Side-chain swaps in a minibinder against a bacterial metal-sensitive transcriptional regulator

This site on a bacterial metal-sensitive transcriptional regulator poses two chemical problems at once. Its helices expose a strip of aromatic and aliphatic side chains, and beside that strip lies a cluster of arginine and lysine. A binder has to cover the oily surface while accommodating the positive charge next to it. All structures and binding outcomes here come from computational prediction and have not been measured.

Target sequence: MTTKKALNTAVYTASLADDEQMVALIKRVKRASGQLNAVVRMLEEGRPCPDVVTQMSAVSKAVHTAAFTLIASKLQECLSDPNEHHAEATQQLQKLFLQLA

Starting minibinder, 85 residues: NEEEIQEKLDAIIKELNEALGALIAAIYEDDKEKISRIKEYAEELREESEEIKKNLPPNPEDFQDEEDIELMMELILKNTDLALQ

The binder presents helices 1 and 3. From helix 1, Leu20, Ile24 and Ile27 cover a patch that includes target Phe68, Leu75 and Phe97. From helix 3, Met72 and Leu75 lie against target Phe68, and binder Asn79 hydrogen bonds to the backbone of target Ala72 and Gln76. Binder Asp10 and Asp65 pair with target Lys61, and binder Asp68 with target Arg28 and Arg31. Every swap is made in the binder, and each variant is compared with the working design, the best one so far.

The first variant, Glu61Asn in helix 3, comes out ahead in the prediction and becomes the working design. Neither side chain holds a steady contact with the target. Binder Tyr28 picks up target Thr90 elsewhere, but the contacts do not clearly explain the gain.

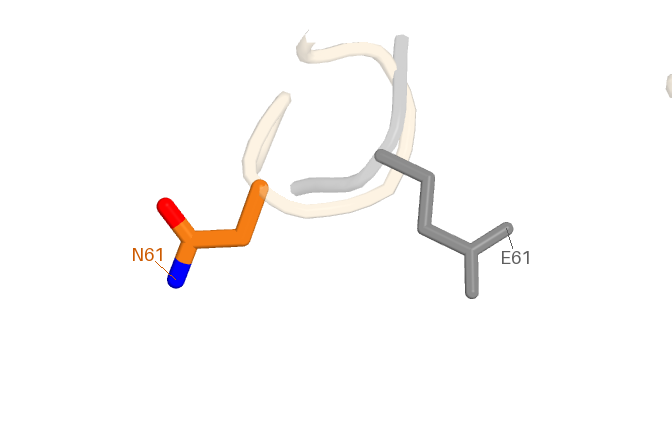
Glu61Asn, with the old binder laid onto the new pose, the old side chain gray and the new one orange; target residues, blue in close-ups, are too distant to be drawn here. Only one of the repeated predictions is pictured each time, with dashes for its possible hydrogen bonds; the text follows the consensus of the predictions, so the two can differ.

With Gln64Leu, Met72Phe and Ala83Ile together in helix 3, predicted binding is greatly reduced. The original residues touch target Arg31, Phe68 and, marginally, Leu79, respectively. The more hydrophobic variant cannot be placed on the target with confidence, and no single swap can be blamed.

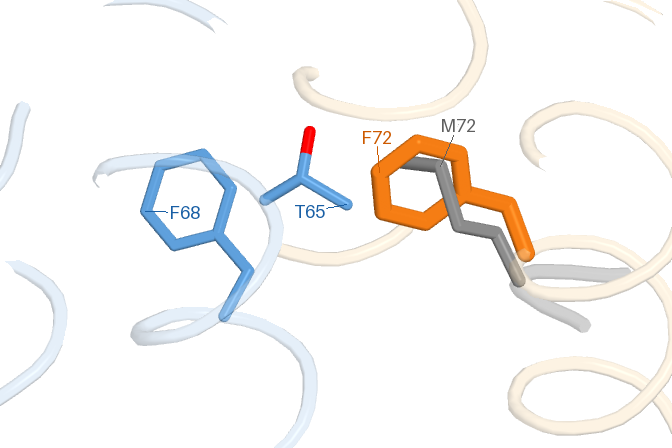
Met72Phe with target Thr65 and Phe68.

The combination of Tyr28Phe, Asp65Val and Lys78Glu is far inferior by the score. The binder shifts, and its Phe28 lies among target Leu75, Thr90, Leu93, Gln94 and Phe97, where tyrosine met Ala87, Thr90 and Gln91. Binder Glu78 still touches target Gln76. Valine cannot keep the salt bridge to target Lys61, and the one from binder Asp10 goes too, which may account for part of the loss.

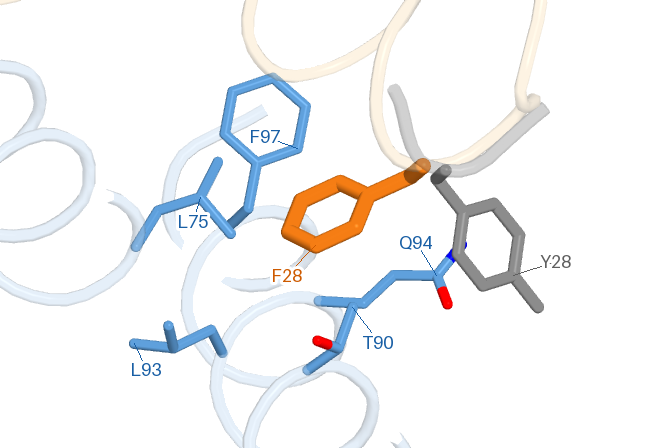
Tyr28Phe, with the old binder laid onto the new pose, beside target Leu75, Thr90, Leu93, Gln94 and Phe97.

Asp65Leu, Leu75Ala and Ile76Phe, all in helix 3, come out far behind. The bridge from position 65 to target Lys61 disappears, and alanine only grazes target Ala72, where leucine covered both Thr69 and Ala72. The new phenylalanine reaches target Phe68, apparently without making up for the lost charge and bulk.

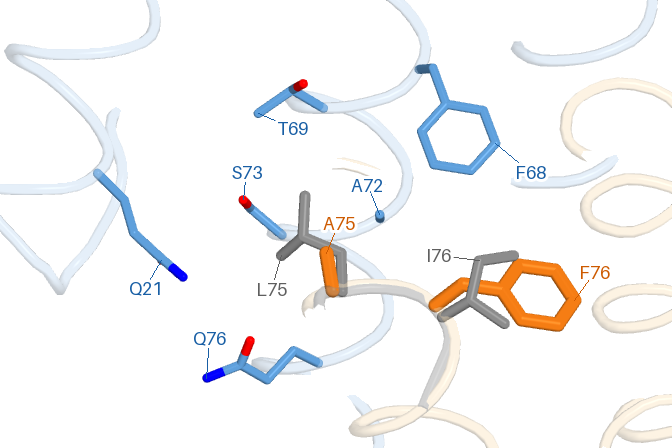
Leu75Ala and Ile76Phe near target Phe68, Thr69 and Ala72.

A variant carrying Ile27Gln, Asp68Pro and Asn79Ser has sharply reduced predicted binding, and no reliable bound arrangement emerges. It replaces the hydrophobic cover on target Leu75 and Leu79, the acid paired with target Arg28 and Arg31, and the amide bonded to the target backbone. Proline may also disturb helix 3, but these effects cannot be separated.

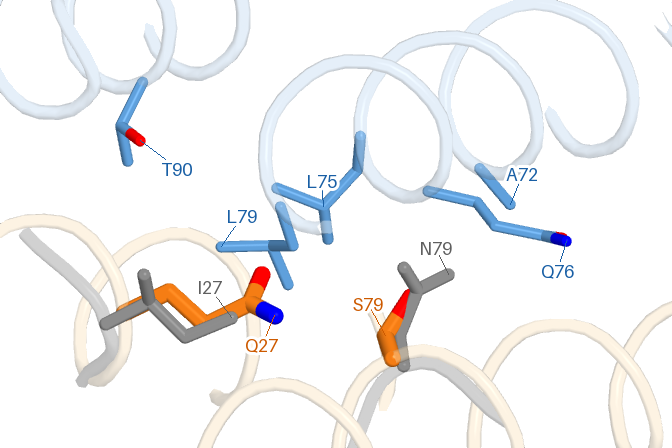
Ile27Gln and Asn79Ser, laid onto the earlier design's pose, with target Ala72, Leu75, Gln76, Leu79 and Thr90.

Leu23Met, a single swap in helix 1, falls far behind in the prediction. The leucine only brushes target Leu75, yet with methionine the binder's placement becomes uncertain. So slight a contact does not explain this, and the leucine may instead support the binder's own helix packing.

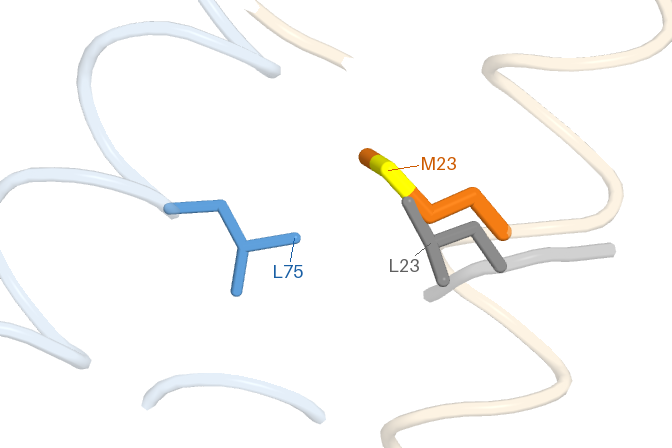
Leu23Met beside target Leu75.

Met72Tyr in helix 3 is much inferior by the score. Tyrosine keeps methionine's contact with target Phe68 and adds Thr65. Touching more of the target does not ensure a better fit, and a rigid ring may sit poorly where a flexible chain can adapt.

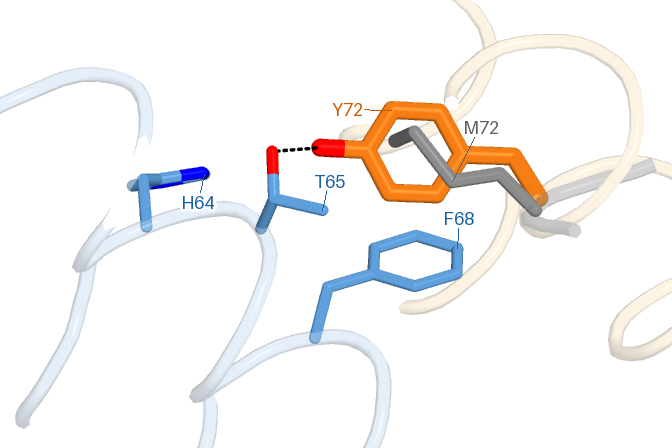
Met72Tyr with target His64, Thr65 and Phe68.

With Leu20Trp in helix 1, predicted binding is strongly reduced. Leucine nests among target Phe68, Ile71, Ala72 and Phe97, and tryptophan trades Ile71 for target Leu75. Binder Ile24 also loses target Leu93, and binder Ile27 loses target Leu75, suggesting that the large indole displaces its neighbours from the patch.

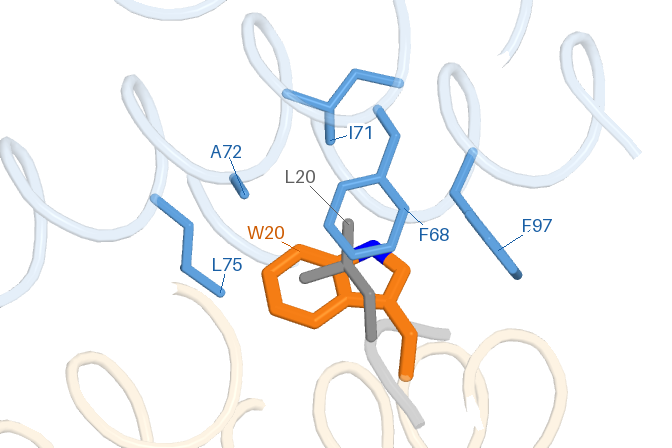
Leu20Trp among target Phe68, Ile71, Ala72, Leu75 and Phe97.

Met72Phe, now on its own, comes out behind. The ring touches target Ala72 as well as Phe68, while binder Ile24 loses target Phe97. The penalty is smaller than tyrosine's, but both results suggest that an aromatic ring is a poor shape for this position.

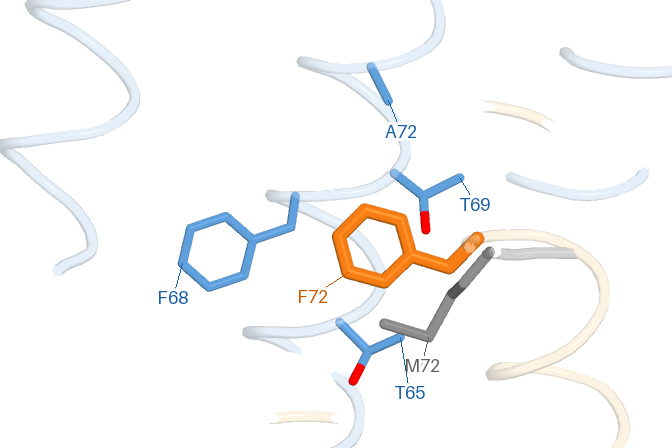
Met72Phe with target Thr65, Phe68, Thr69 and Ala72.

Tyr28Ala in helix 1 leaves predicted binding essentially unchanged, and the working design keeps tyrosine. Contacts with target Ala87, Thr90 and Gln91 shrink to a faint one with Thr90, and binder Ile24 loses target Leu93. The ring seems to contribute little at this fairly polar end of the site.

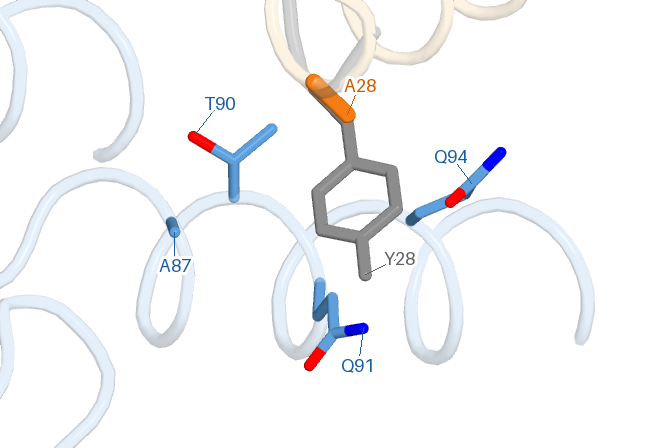
Tyr28Ala with target Ala87, Thr90, Gln91 and Gln94.

The Leu20Gln variant is inferior by the score. Glutamine retains target Phe68, Ile71 and Ala72 and adds a hydrogen bond to the Ala72 backbone, but both it and binder Ile24 lose target Phe97. The new bond probably does not repay the cost of burying an amide among hydrophobic side chains.

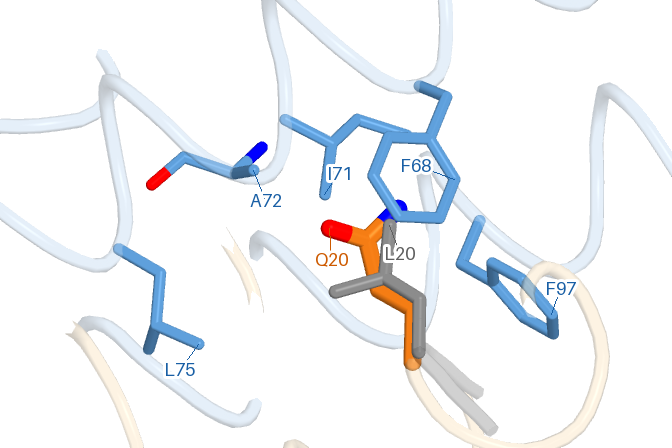
Leu20Gln among target Phe68, Ile71, Ala72, Leu75 and Phe97.

Gly21Asn, Ile24Thr and Leu82Val together reduce predicted binding. Where glycine scarcely reached target Phe97, asparagine rests against it and hydrogen bonds to target Gln94. Threonine, however, keeps only Gln94 from isoleucine's spread over target Thr90, Leu93, Gln94 and Phe97. In helix 3, valine holds target Leu79 but loses Gln76. The lost hydrophobic cover plausibly outweighs the new bond.

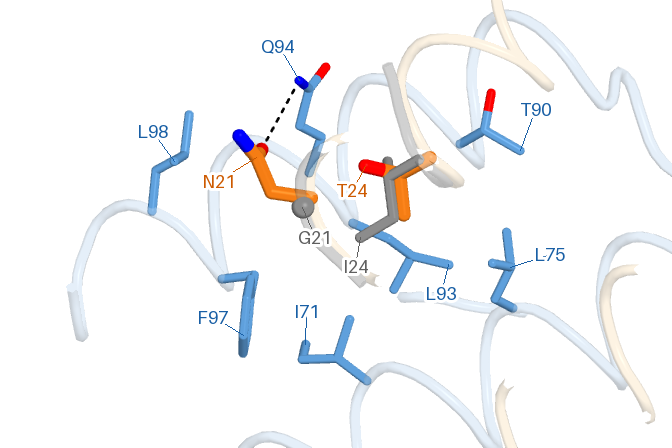
Ile24Thr and Gly21Asn near target Thr90, Leu93, Gln94 and Phe97.

Glu67Tyr in helix 3 comes out about level and is not kept. Glutamate hardly reaches target Arg28, whereas tyrosine lies against both Ala24 and Arg28 of the target. The added contact brings no evident predicted benefit.

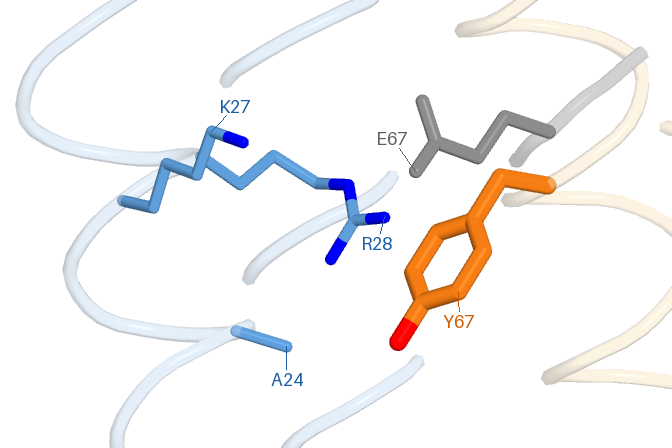
Glu67Tyr with target Ala24, Lys27 and Arg28.

Leu75Thr in the binder's helix 3 is far inferior by the score. Threonine keeps target Ala72 but loses Thr69, and binder Leu20 also loses target Ala72. A short, polar, beta-branched side chain probably fills this space less well than leucine.

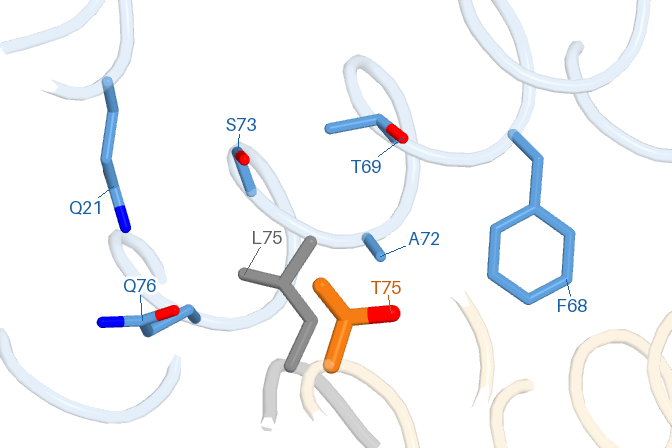
Leu75Thr near target Phe68, Thr69, Ala72 and Gln76.

For Leu23Val, predicted binding is greatly reduced. Leucine's marginal contact with target Leu75 gives way to a complex that cannot be modelled confidently. Since a longer and a shorter hydrophobic residue both fare badly, leucine's particular shape seems to matter, perhaps within the binder's fold.

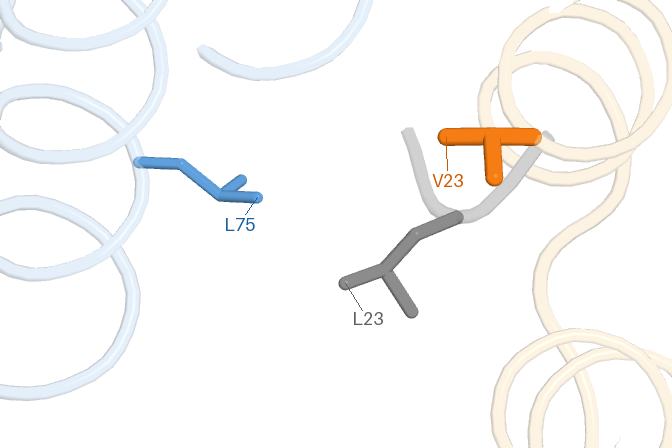
Leu23Val, laid onto the earlier design's pose, beside target Leu75.

Leu75Ile comes out far behind in the prediction. Isoleucine touches target Thr69 and Ala72 just as leucine does, so the contacts offer no explanation. Like threonine, it branches next to the backbone, which may suit the helix or the close fit less well.

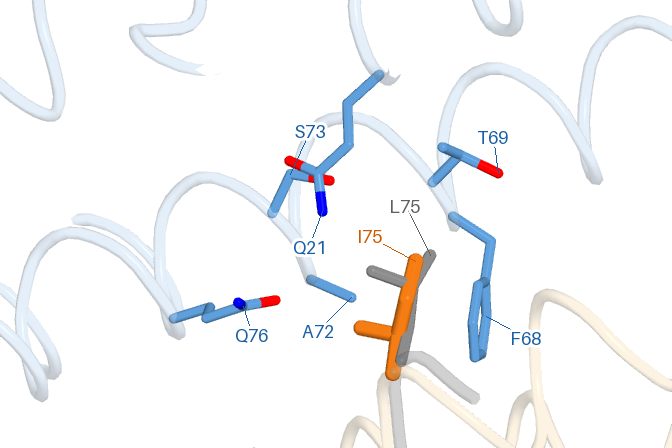
Leu75Ile near target Phe68, Thr69, Ala72 and Gln76.

Leu20Gly sharply reduces predicted binding. Leucine's contacts with target Phe68, Ile71, Ala72 and Phe97 dwindle to glancing ones with the two rings. Glycine probably leaves a hollow in the interface and may also loosen helix 1.

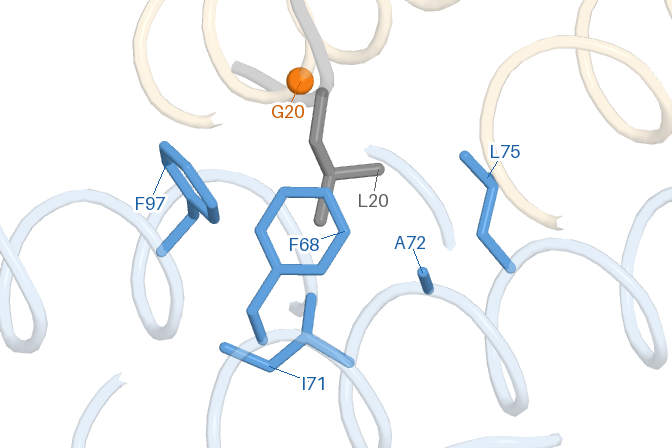
Leu20Gly among target Phe68, Ile71, Ala72, Leu75 and Phe97.

The variant with Asn17Ile, Tyr28Leu and Asp62Leu is superior by the score and becomes the working design. In helix 1, asparagine's contact with target Phe68 gives way to isoleucine's with Phe97, and binder Leu28 meets target Thr90, Gln91 and Gln94, giving up Ala87. Position 62 in helix 3 has no steady target contact before or after. Binder Ile24 and Ile27 lose target Leu93 and Leu79, respectively. Extra hydrophobic cover on target Phe97 is a plausible benefit, but the gain belongs to the three swaps together.

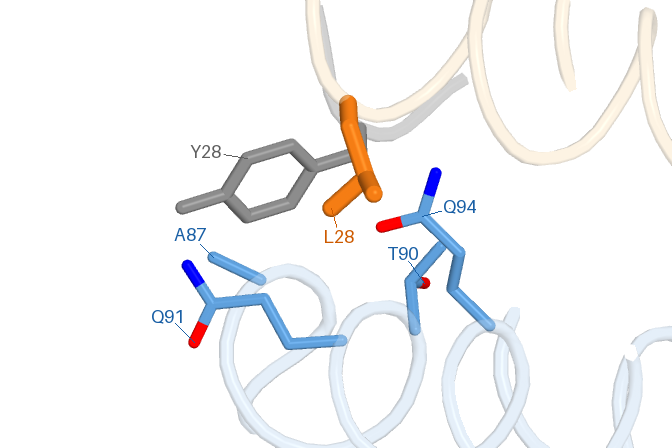
Tyr28Leu with target Ala87, Thr90, Gln91 and Gln94.

With Met72Lys, predicted binding is about the same, and methionine stays. Lysine keeps the contact with target Phe68 and hydrogen bonds to target Thr65. Among other changes, binder Glu67 gains a salt bridge to target Arg31, while binder Leu20 loses target Ile71. A flexible, unbranched chain appears able to stand in for methionine.

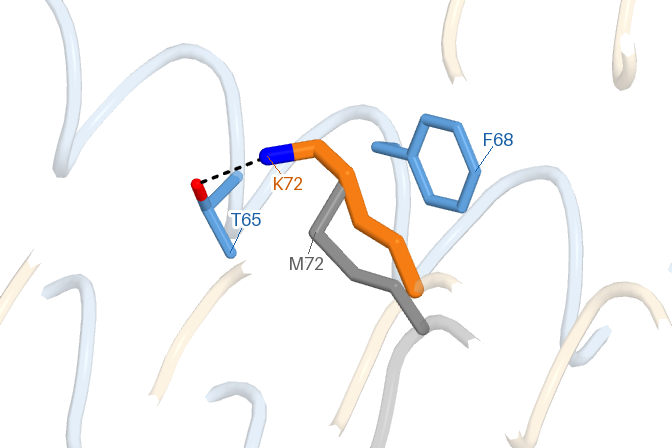
Met72Lys with target Thr65 and Phe68.

The best design overall carries Asn17Ile, Tyr28Leu, Glu61Asn and Asp62Leu. It comes out ahead of the start, with a confidently predicted interface in which binder Asn61 now hydrogen bonds to target Arg31.

Final sequence: NEEEIQEKLDAIIKELIEALGALIAAILEDDKEKISRIKEYAEELREESEEIKKNLPPNPNLFQDEEDIELMMELILKNTDLALQ

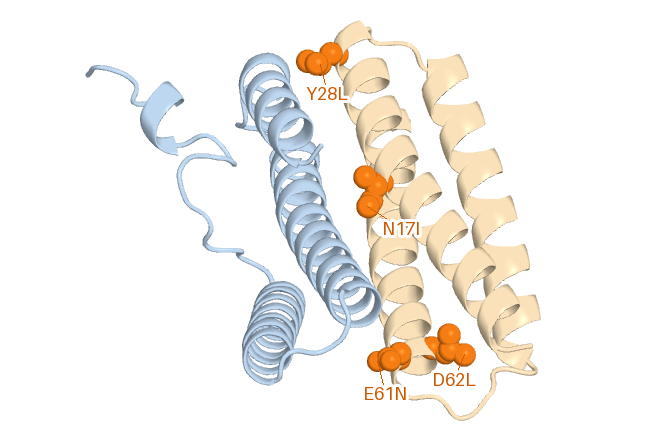
The final complex, with the target pale blue, the binder pale orange and the side chains that differ from the start as orange spheres.

The predictions favor a binder that covers this target's hydrophobic strip with closely fitted aliphatic side chains. On helix 1, that means leucine at 20, between target Phe68 and Phe97, and leucine at 23 despite its slight contact. Isoleucines at 17, 24 and 27 extend the cover, though their support comes only from combined swaps, and position 28 needs no ring. On helix 3, the predictions favor leucine at 75, against target Thr69 and Ala72, and a flexible chain such as methionine or lysine at binder position 72.

Around this core, the favored design keeps Asp10, Asp65, Glu67 and Asp68 facing target Lys61, Lys27 and Arg28, although tyrosine is tolerated at binder position 67. It also keeps binder Asn79 bonded to the target backbone. The separate contributions of the aspartates and of Asn79 remain untested. The predictions argue against aromatic rings at binder positions 20 and 72, glycine or glutamine at 20, methionine or valine at 23, and beta-branched residues at 75, even when the swap adds a contact or a hydrogen bond.